# Nanobody variants against a bacterial peptide-methionine (R)-S-oxide reductase

The nanobody covered a patch of strands and surrounding loops on a bacterial peptide-methionine (R)-S-oxide reductase, an enzyme that repairs oxidized methionine. The patch mixed aromatic side chains with polar and charged groups. All structures here, and all verdicts on whether a change helped, harmed or spared binding, came from computation rather than measurement.

Target sequence: MREHILVPPTPTTTSSTASSSSMLFGSPSTTEIEWKNLLPPKTYHIMREAGTERPFSNPLNSEKRAGTYVSADCGEPLFRSEQKYHSGTGWPSFWAPINSEAVKLDEDTSIPFQPRTEVITSKCGGHLGHVFDDGPEPTGKRYCINGAALRFIPDPVASSTSSTIGL

Starting nanobody: QVKLEESGGGLVQAGRSLRLSCAASEHTFSFYNVGWFRQAPGKERESVAVISSSGSSTSYADSVKGRFTISRDNAKKTLYLQMNSLKPEDTAVYYCAADLLGPTPEISWGQGTQVTVSS

The two are predicted to dock like this:
Amino acid sequence: MREHILVPPTPTTTSSTASSSSMLFGSPSTTEIEWKNLLPPKTYHIMREAGTERPFSNPLNSEKRAGTYVSADCGEPLFRSEQKYHSGTGWPSFWAPINSEAVKLDEDTSIPFQPRTEVITSKCGGHLGHVFDDGPEPTGKRYCINGAALRFIPDPVASSTSSTIGL
Amino acid sequence: QVKLEESGGGLVQAGRSLRLSCAASEHTFSFYNVGWFRQAPGKERESVAVISSSGSSTSYADSVKGRFTISRDNAKKTLYLQMNSLKPEDTAVYYCAADLLGPTPEISWGQGTQVTVSS
């Protein structure tokens, strides 16, 4: 089904506030020291320090399996595979988020060019990337996202046929 | 990271013209918005003109509208600034700058070229 999802999961009986998602993911109350210890160093640099990922450097750029891209900070669903497309830029590119609440958009005036639109995670405020107006139908948008800010969760495969695994 | 090299600066009389060029080092030049900035002695660096990655959109500082024209040639990886009707107040170091249209803001600057406009 559906959305999904997240890394394997949260064992439900652990405290709902400090569950296994806090072992894998942070929360809105996570401190910068905790982020530094929780996230891989490259992910921390990108999401918390607005760092730069080189084009063509992350394997998610070429990921084609069906599934969901979740945020590396709080594990929130952000994009579906059917929203991903090949932009030629060397970064994972999407024409829309999974829903309107998955990301926040902020004006970015950090450089002396036309303002850009930053894309951040809605819950934990992690930097994801920027959105541009040079994308494809149906939205005309290109969400240009650092692969190090994402984790990919493949859709479950039907148990009755092994041929679907390779697709 | 793109490397940018300006050329074409010099000393010129007011009312005359000058053309600046900026050569870029990357074959992916078409993924950059690019522009010209200038800094006069004792002043802040200011935007002069910016042109979009495709060349379809331009913007100019009010002080140069109608006199300066920005253009780009993506095949040659080159940015240009045609400066007509130059005034002494156009005297500055002119910088080429490139804004990579990627997921994180990244601007690259050239070394600058001096333009001096004498009366």

Residues were numbered sequentially along each chain, without an antibody numbering scheme. The target's strands contributed Arg116, His130, Phe132, Arg142, Cys144 and Ile145. Its loops supplied Gly51 and Thr52, Gly88, Thr89 and Trp91, His127 and Asn146, and a hydrophobic run of Ile111, Pro112 and Phe113.

The starting binder made most of its contacts through CDR3, from Ala97 to Ile107. Its CDR1 residue Phe31 lay against target Gly88 and Thr89, while its Asn33, Phe37 and Val50 gathered around target Phe113.

## 1. Valine 34 to alanine and threonine 104 to asparagine

Binder Val34, in CDR1, only grazed target Phe113. Binder Thr104, in CDR3, rested against target Gly51 and Thr52 and hydrogen-bonded to His127, Asn146 and the Gly51 backbone. With both replacements, the variant was a better predicted binder than the start and became the running best.

Asn104 kept those hydrogen bonds but gave up the packing, and binder Pro103 lost its backbone-to-backbone bond with target His130. Ala34 remained marginal to the interface. The contacts did not explain the gain, and neither replacement could be credited alone.

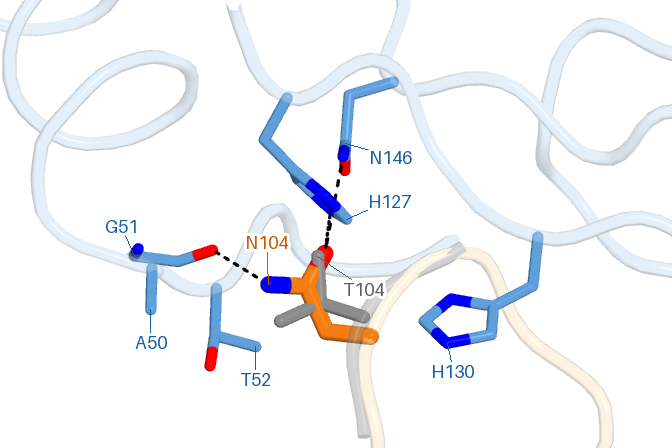
Threonine 104 (gray) to asparagine (orange), with target residues including Gly51, Thr52, His127 and Asn146 in blue. Dashes in these pictures mark polar contacts in a single prediction; a bond that most other predictions lack is treated as absent in the text.

## 2. Aspartate 99 to methionine

In CDR3, binder Asp99 formed a salt bridge with target Arg116 and lay against Ile111 and Phe113. Methionine was inferior by the score, and the running best stood.

Met99 touched target Phe113 and Arg116 but had no charge to pair with the arginine. Binder Leu100 and Gly102 also lost their backbone hydrogen bonds to that residue. New contacts elsewhere, including a backbone bond from binder Pro105 to the same arginine, apparently could not make up for the disrupted polar network.

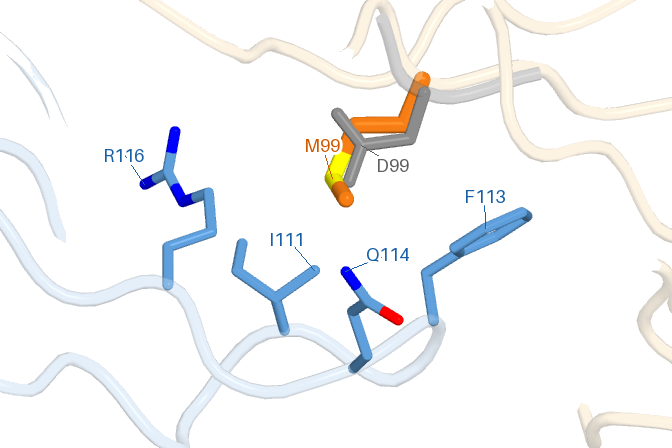
Aspartate 99 to methionine, beside target Ile111, Phe113 and Arg116.

## 3. Glycine 35 to lysine

Binder Gly35, in CDR1, made only faint contact with target Phe113. The lysine variant was a far poorer predicted binder and was dropped.

Lys35 reached target Ile111 and Gln114, but binder Phe31, Asn33 and Phe37 lost their respective contacts with target Thr89, Phe113 and Pro112. A long, charged side chain probably crowded the space that received the target's hydrophobic loop.

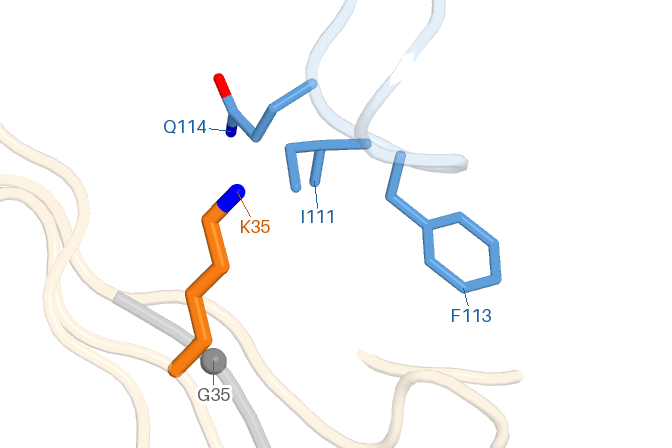
Glycine 35 to lysine, with target Ile111, Phe113 and Gln114.

## 4. Leucine 100 to methionine

Binder Leu100, in CDR3, leaned on target Trp91 while its backbone hydrogen-bonded to target Arg116. By the score, methionine was about level with the running best, so leucine stayed.

Met100 still met the tryptophan, although the backbone bond disappeared. A flexible hydrophobic side chain of similar size seemed an adequate partner for the indole ring.

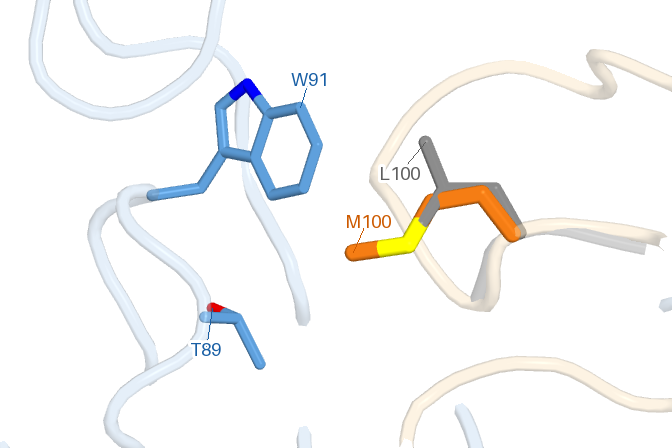
Leucine 100 to methionine, near target Thr89 and Trp91.

## 5. Proline 105 to isoleucine

Binder Pro105, in CDR3, sat against target Ile111 and His130. The replacement proved superior by the score and was carried forward.

Ile105 retained only the contact with target Ile111, which binder Asp99 and Ile107 no longer touched. Binder Asn104 and Glu106 settled against target Thr52, and Asn104 lost its bond to the target's Gly51 backbone. Removing the proline ring may have let CDR3 adjust while keeping a hydrophobic side chain at this position.

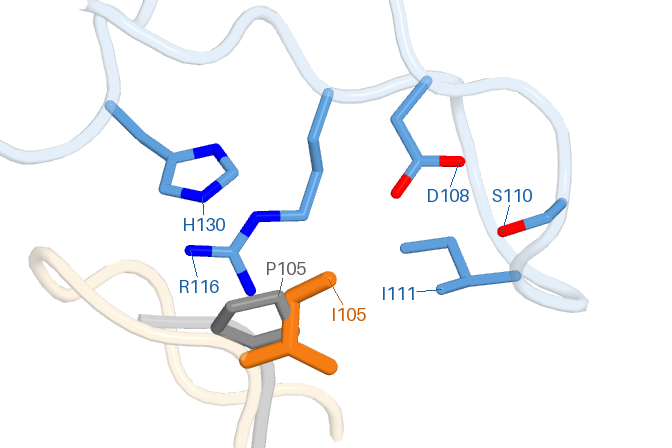
Proline 105 to isoleucine, with target Ile111, Arg116 and His130.

## 6. Isoleucine 105 to tyrosine

The binder's new Ile105 had target Ile111 as its packing partner. Tyrosine left the variant far inferior by the score, and isoleucine was retained.

Tyr105 lay against target Arg116 instead. Hydrogen bonds from binder Leu100 to that arginine and from binder Asn104 to target His127 vanished, as did the contact of binder Phe31 with target Thr89. The ring was probably too bulky to occupy the isoleucine's place without disturbing its neighbors.

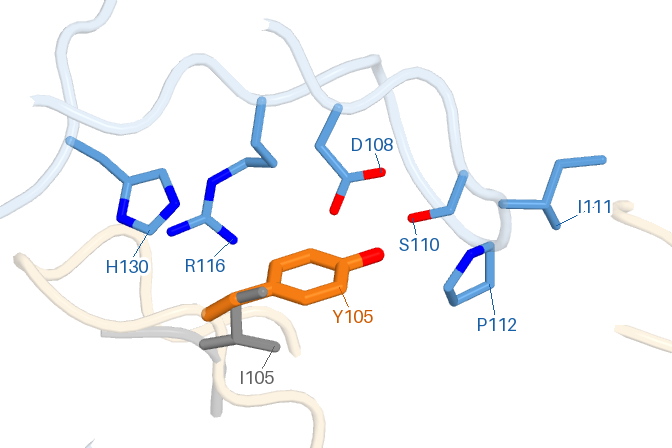
Isoleucine 105 to tyrosine, among target Ile111, Pro112, Arg116 and His130.

## 7. Alanine 97 to leucine

At the base of CDR3, binder Ala97 only brushed target Phe113 in the running best. Leucine gave a poorer predicted binder and was not kept.

Leu97 made fuller contact with the phenylalanine, and binder Ile107 regained target Ile111. However, binder Phe37 parted from target Pro112, binder Asp99 from target Phe113, and binder Gly102 lost its bond to target Arg116. The extra volume seemed to displace existing contacts more than it filled empty space.

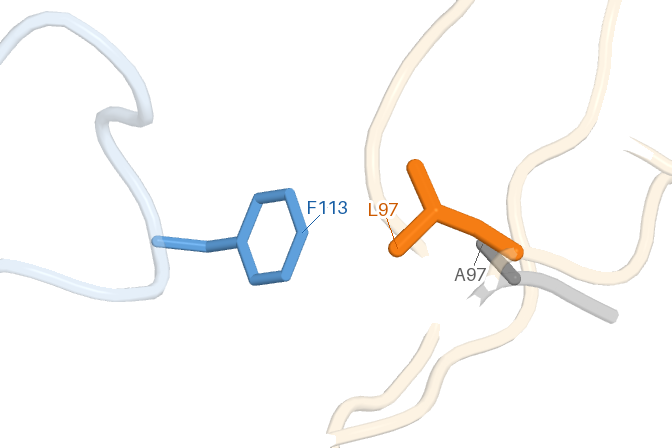
Alanine 97 to leucine, next to target Phe113.

## 8. Leucine 100 to valine

Binder Leu100 still paired its side chain with target Trp91 and its backbone with target Arg116. The valine variant was inferior by the score, leaving the running best unchanged.

Val100 touched the tryptophan but lacked the backbone bond, while binder Asn104 regained its bond to target Gly51. Methionine had lost the same backbone bond without an evident cost, so valine's shorter reach or its branching near the backbone was the likelier cause.

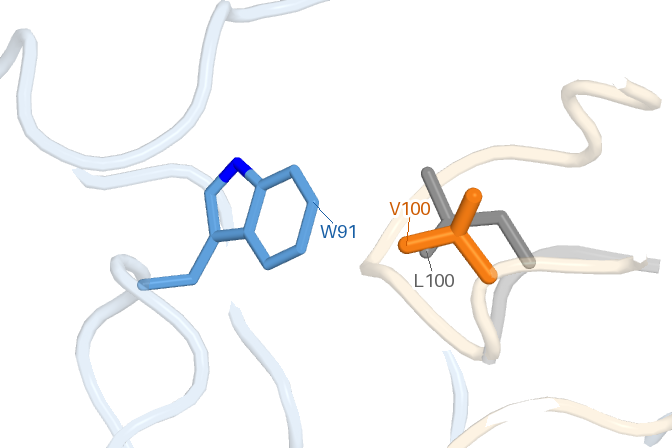
Leucine 100 to valine, beside target Trp91.

## 9. Phenylalanine 31 to isoleucine and proline 103 to alanine

Binder Phe31 covered target Gly88 and Thr89. Binder Pro103, in the middle of CDR3, nestled among target Trp91, Cys144, Ile145 and Asn146, with a backbone hydrogen bond to His127. Together the replacements made a far poorer predicted binder, and both were discarded.

The variant could not be placed reliably on the target, so its contacts were unknown. Alanine would offer less surface and less backbone restraint than proline, but its effect could not be separated from the loss of the aromatic ring in CDR1.

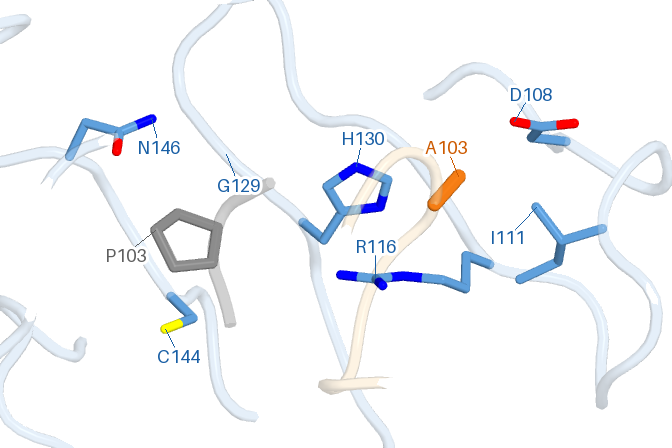
Proline 103 to alanine, overlaid on the earlier design's pose, with target His130, Cys144 and Asn146.

## 10. Phenylalanine 31 to leucine and proline 103 to valine

The same binder residues changed again: Phe31 beside target Gly88 and Thr89, and Pro103 beside target Trp91 and Cys144. This pair was far inferior by the score and was set aside.

No dependable binding geometry emerged. Keeping both positions hydrophobic was not enough, which suggested that shape or rigidity mattered at one or both.

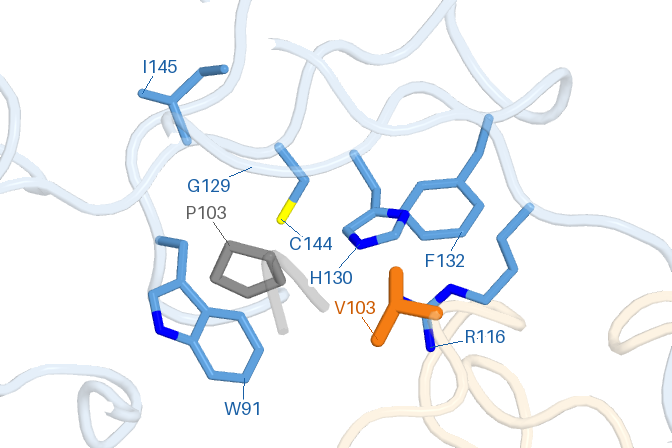
Proline 103 to valine, superimposed on the earlier design's pose, with target Trp91, His130, Cys144 and Ile145.

## 11. Aspartate 99 to valine and proline 103 to leucine

Binder Asp99 touched target Phe113 and paired with Arg116, while binder Pro103 occupied the site by target Trp91 and Cys144. The result was a much poorer predicted binder, and neither replacement was adopted.

The modelled arrangement was too uncertain to assign contacts. Valine could not form a salt bridge and leucine lacked proline's compact ring, and either might have been responsible.

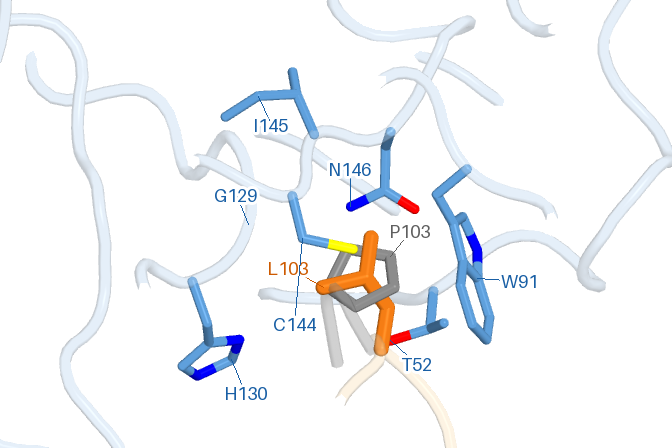
Proline 103 to leucine, with target Trp91, Cys144, Ile145 and Asn146.

## 12. Aspartate 99 to asparagine

Here binder Asp99, the partner of target Arg116 and Phe113, was replaced alone. Asparagine came out far inferior by the score, so aspartate remained.

Asn99 touched target Ile111 in place of those partners. Binder Phe37 lost target Pro112 and binder Glu106 lost target Thr52, though binder Asn104 recovered its bond to target Gly51. Because asparagine is close to aspartate in size but neutral, the result pointed to the negative charge as the important feature.

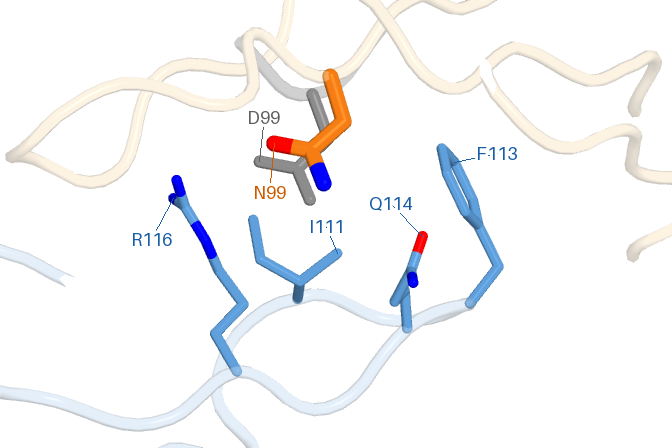
Aspartate 99 to asparagine, near target Ile111, Phe113 and Arg116.

## 13. Glycine 102 to methionine

Binder Gly102, in CDR3, hydrogen-bonded through its backbone to target Arg116. With methionine there, the nanobody was a far poorer predicted binder, and the running best held.

The prediction gave no trustworthy placement on the target. Glycine fits tight spaces and adopts backbone angles that other residues resist, and the loop may have depended on either property.

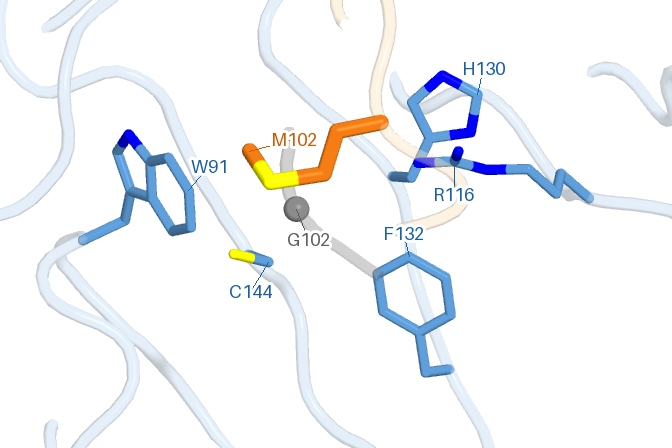
Glycine 102 to methionine, laid over the earlier design's pose, with target Trp91, Arg116 and Phe132.

## 14. Aspartate 99 to tyrosine

Binder Asp99, still against target Phe113 and salt-bridged to Arg116, was exchanged for an aromatic residue. By the score this variant was far inferior, and it went no further.

Tyr99 met target Ile111 and made no salt bridge. Binder Phe31 left target Gly88 and Thr89, and binder Val50 left target Phe113, despite new CDR3 contacts with target Gly51, Thr52 and Phe132. As with the other replacements here, the missing charge was the likely problem, perhaps compounded by bulk.

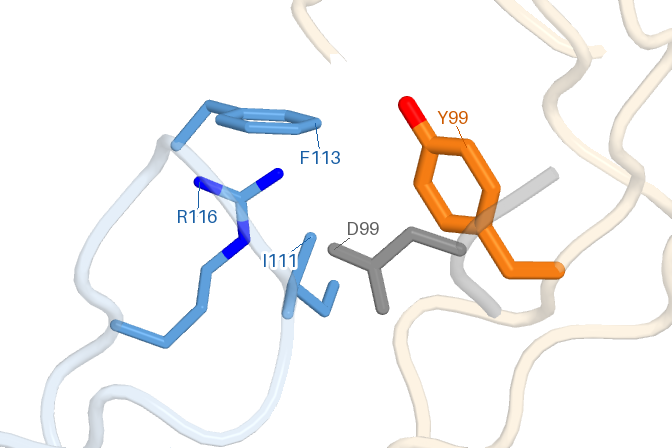
Aspartate 99 to tyrosine, with target Ile111, Phe113 and Arg116.

## 15. Threonine 28 to arginine

Binder Thr28, in CDR1, had no consistent contact with the target. Arginine yielded a better predicted binder, which became the running best.

Arg28 hydrogen-bonded to the backbone of target Thr89, on the loop already touched by binder Phe31. Its length probably allowed it to add an attachment at the rim without disturbing the center of the interface.

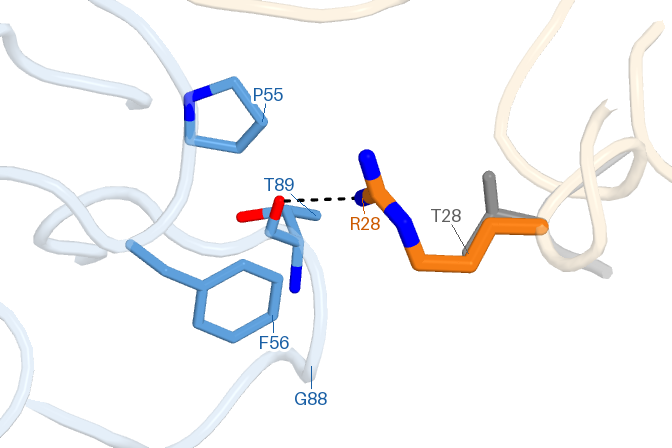
Threonine 28 to arginine, near target Pro55, Phe56, Gly88 and Thr89.

## 16. Isoleucine 107 to phenylalanine

In the new running best, binder Ile107 of CDR3 lay along target Ile111, Pro112 and Phe113. Phenylalanine was far inferior by the score and was rejected.

Phe107 touched the same residues, and binder Asn104 again bonded to target Gly51. In CDR1, however, Arg28 lost its bond to target Thr89, and Phe31 came away from target Gly88 and Thr89. The larger side chain may have tilted the nanobody enough to lift that edge.

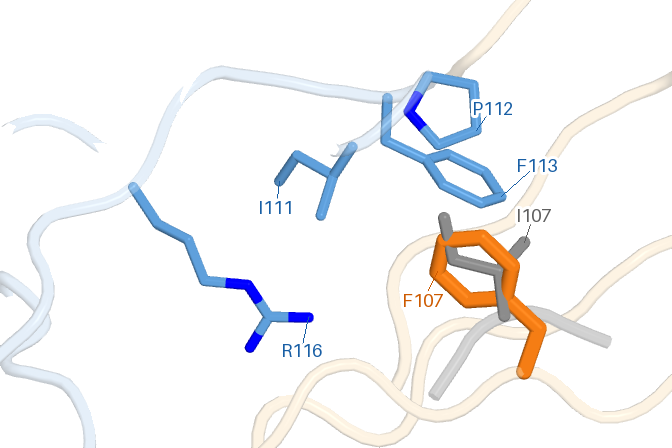
Isoleucine 107 to phenylalanine, alongside target Ile111, Pro112 and Phe113.

## 17. Glycine 35 to leucine and proline 103 to leucine

Binder Gly35 scarcely reached target Phe113. Binder Pro103 fitted against target Trp91, Cys144, Ile145 and Asn146, its backbone now bonded to both His127 and His130. The double replacement produced a far poorer predicted binder and was not carried forward.

Its position on the target remained unresolved. Crowding was plausible at either site, although the paired change could not show which mattered more.

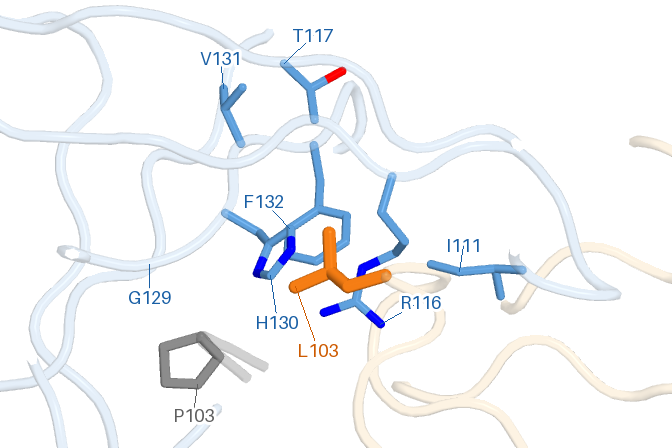
Proline 103 to leucine, placed on the earlier design's pose, with target Arg116, Gly129, His130 and Phe132.

## 18. Isoleucine 105 to glutamine

Binder Ile105 made a hydrophobic contact with target Ile111. The glutamine variant was far inferior by the score, and isoleucine stayed.

Gln105 still reached that residue. Binder Asn104 traded its hydrogen bond to target His127 for one to the Gly51 backbone, and binder Glu106 lost target Thr52. A polar amide probably suited its hydrophobic neighbor poorly and, like tyrosine, unsettled the adjoining part of CDR3.

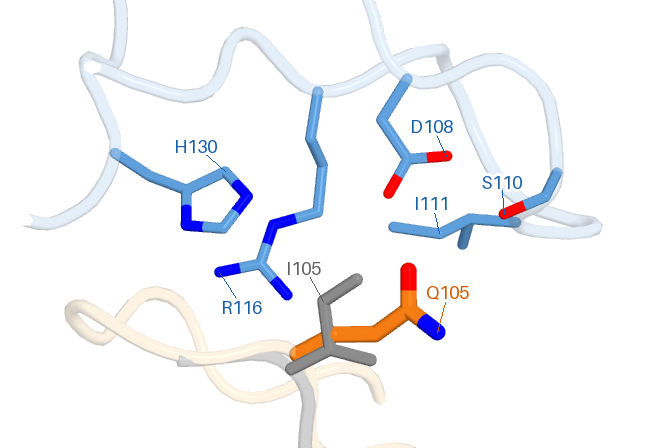
Isoleucine 105 to glutamine, with target Asp108, Ile111, Arg116 and His130.

## The final design and what the predictions favored

The overall best was variant 15, a far better predicted binder than the start, with a confidently modelled interface. It carried threonine 28 to arginine, valine 34 to alanine, threonine 104 to asparagine and proline 105 to isoleucine.

Final sequence: QVKLEESGGGLVQAGRSLRLSCAASEHRFSFYNAGWFRQAPGKERESVAVISSSGSSTSYADSVKGRFTISRDNAKKTLYLQMNSLKPEDTAVYYCAADLLGPNIEISWGQGTQVTVSS

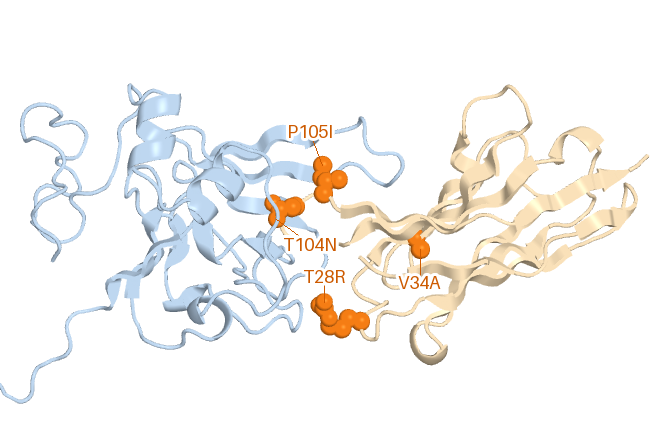
The whole final complex, with the target in pale blue, the binder in pale orange and the side chains that differ from the start as orange spheres.

The predictions favored a CDR3 organized around target Arg116, with a negatively charged Asp99 and backbone hydrogen bonds from binder Leu100, Gly102 and Asn104. Against target Trp91, binder position 100 accepted leucine or methionine more readily than valine. Binder Pro103 sat centrally, and every variant lacking it fared far worse, though it was never replaced alone. Binder Asn104 offered polar groups to target His127 and Asn146, as threonine had. Binder Leu101 engaged target Phe132 and Arg142 but went untested.

Along the target's Ile111 to Phe113 loop, the predictions preferred isoleucine at binder positions 105 and 107 and small residues at 35 and 97, beside the unchanged Phe37 and Val50. At the rim, they favored binder Arg28 reaching the target's Thr89 backbone next to binder Phe31. They argued against neutralizing binder position 99, enlarging 35, 97 or 102, placing aromatic rings at 105 or 107, and putting a polar amide at 105.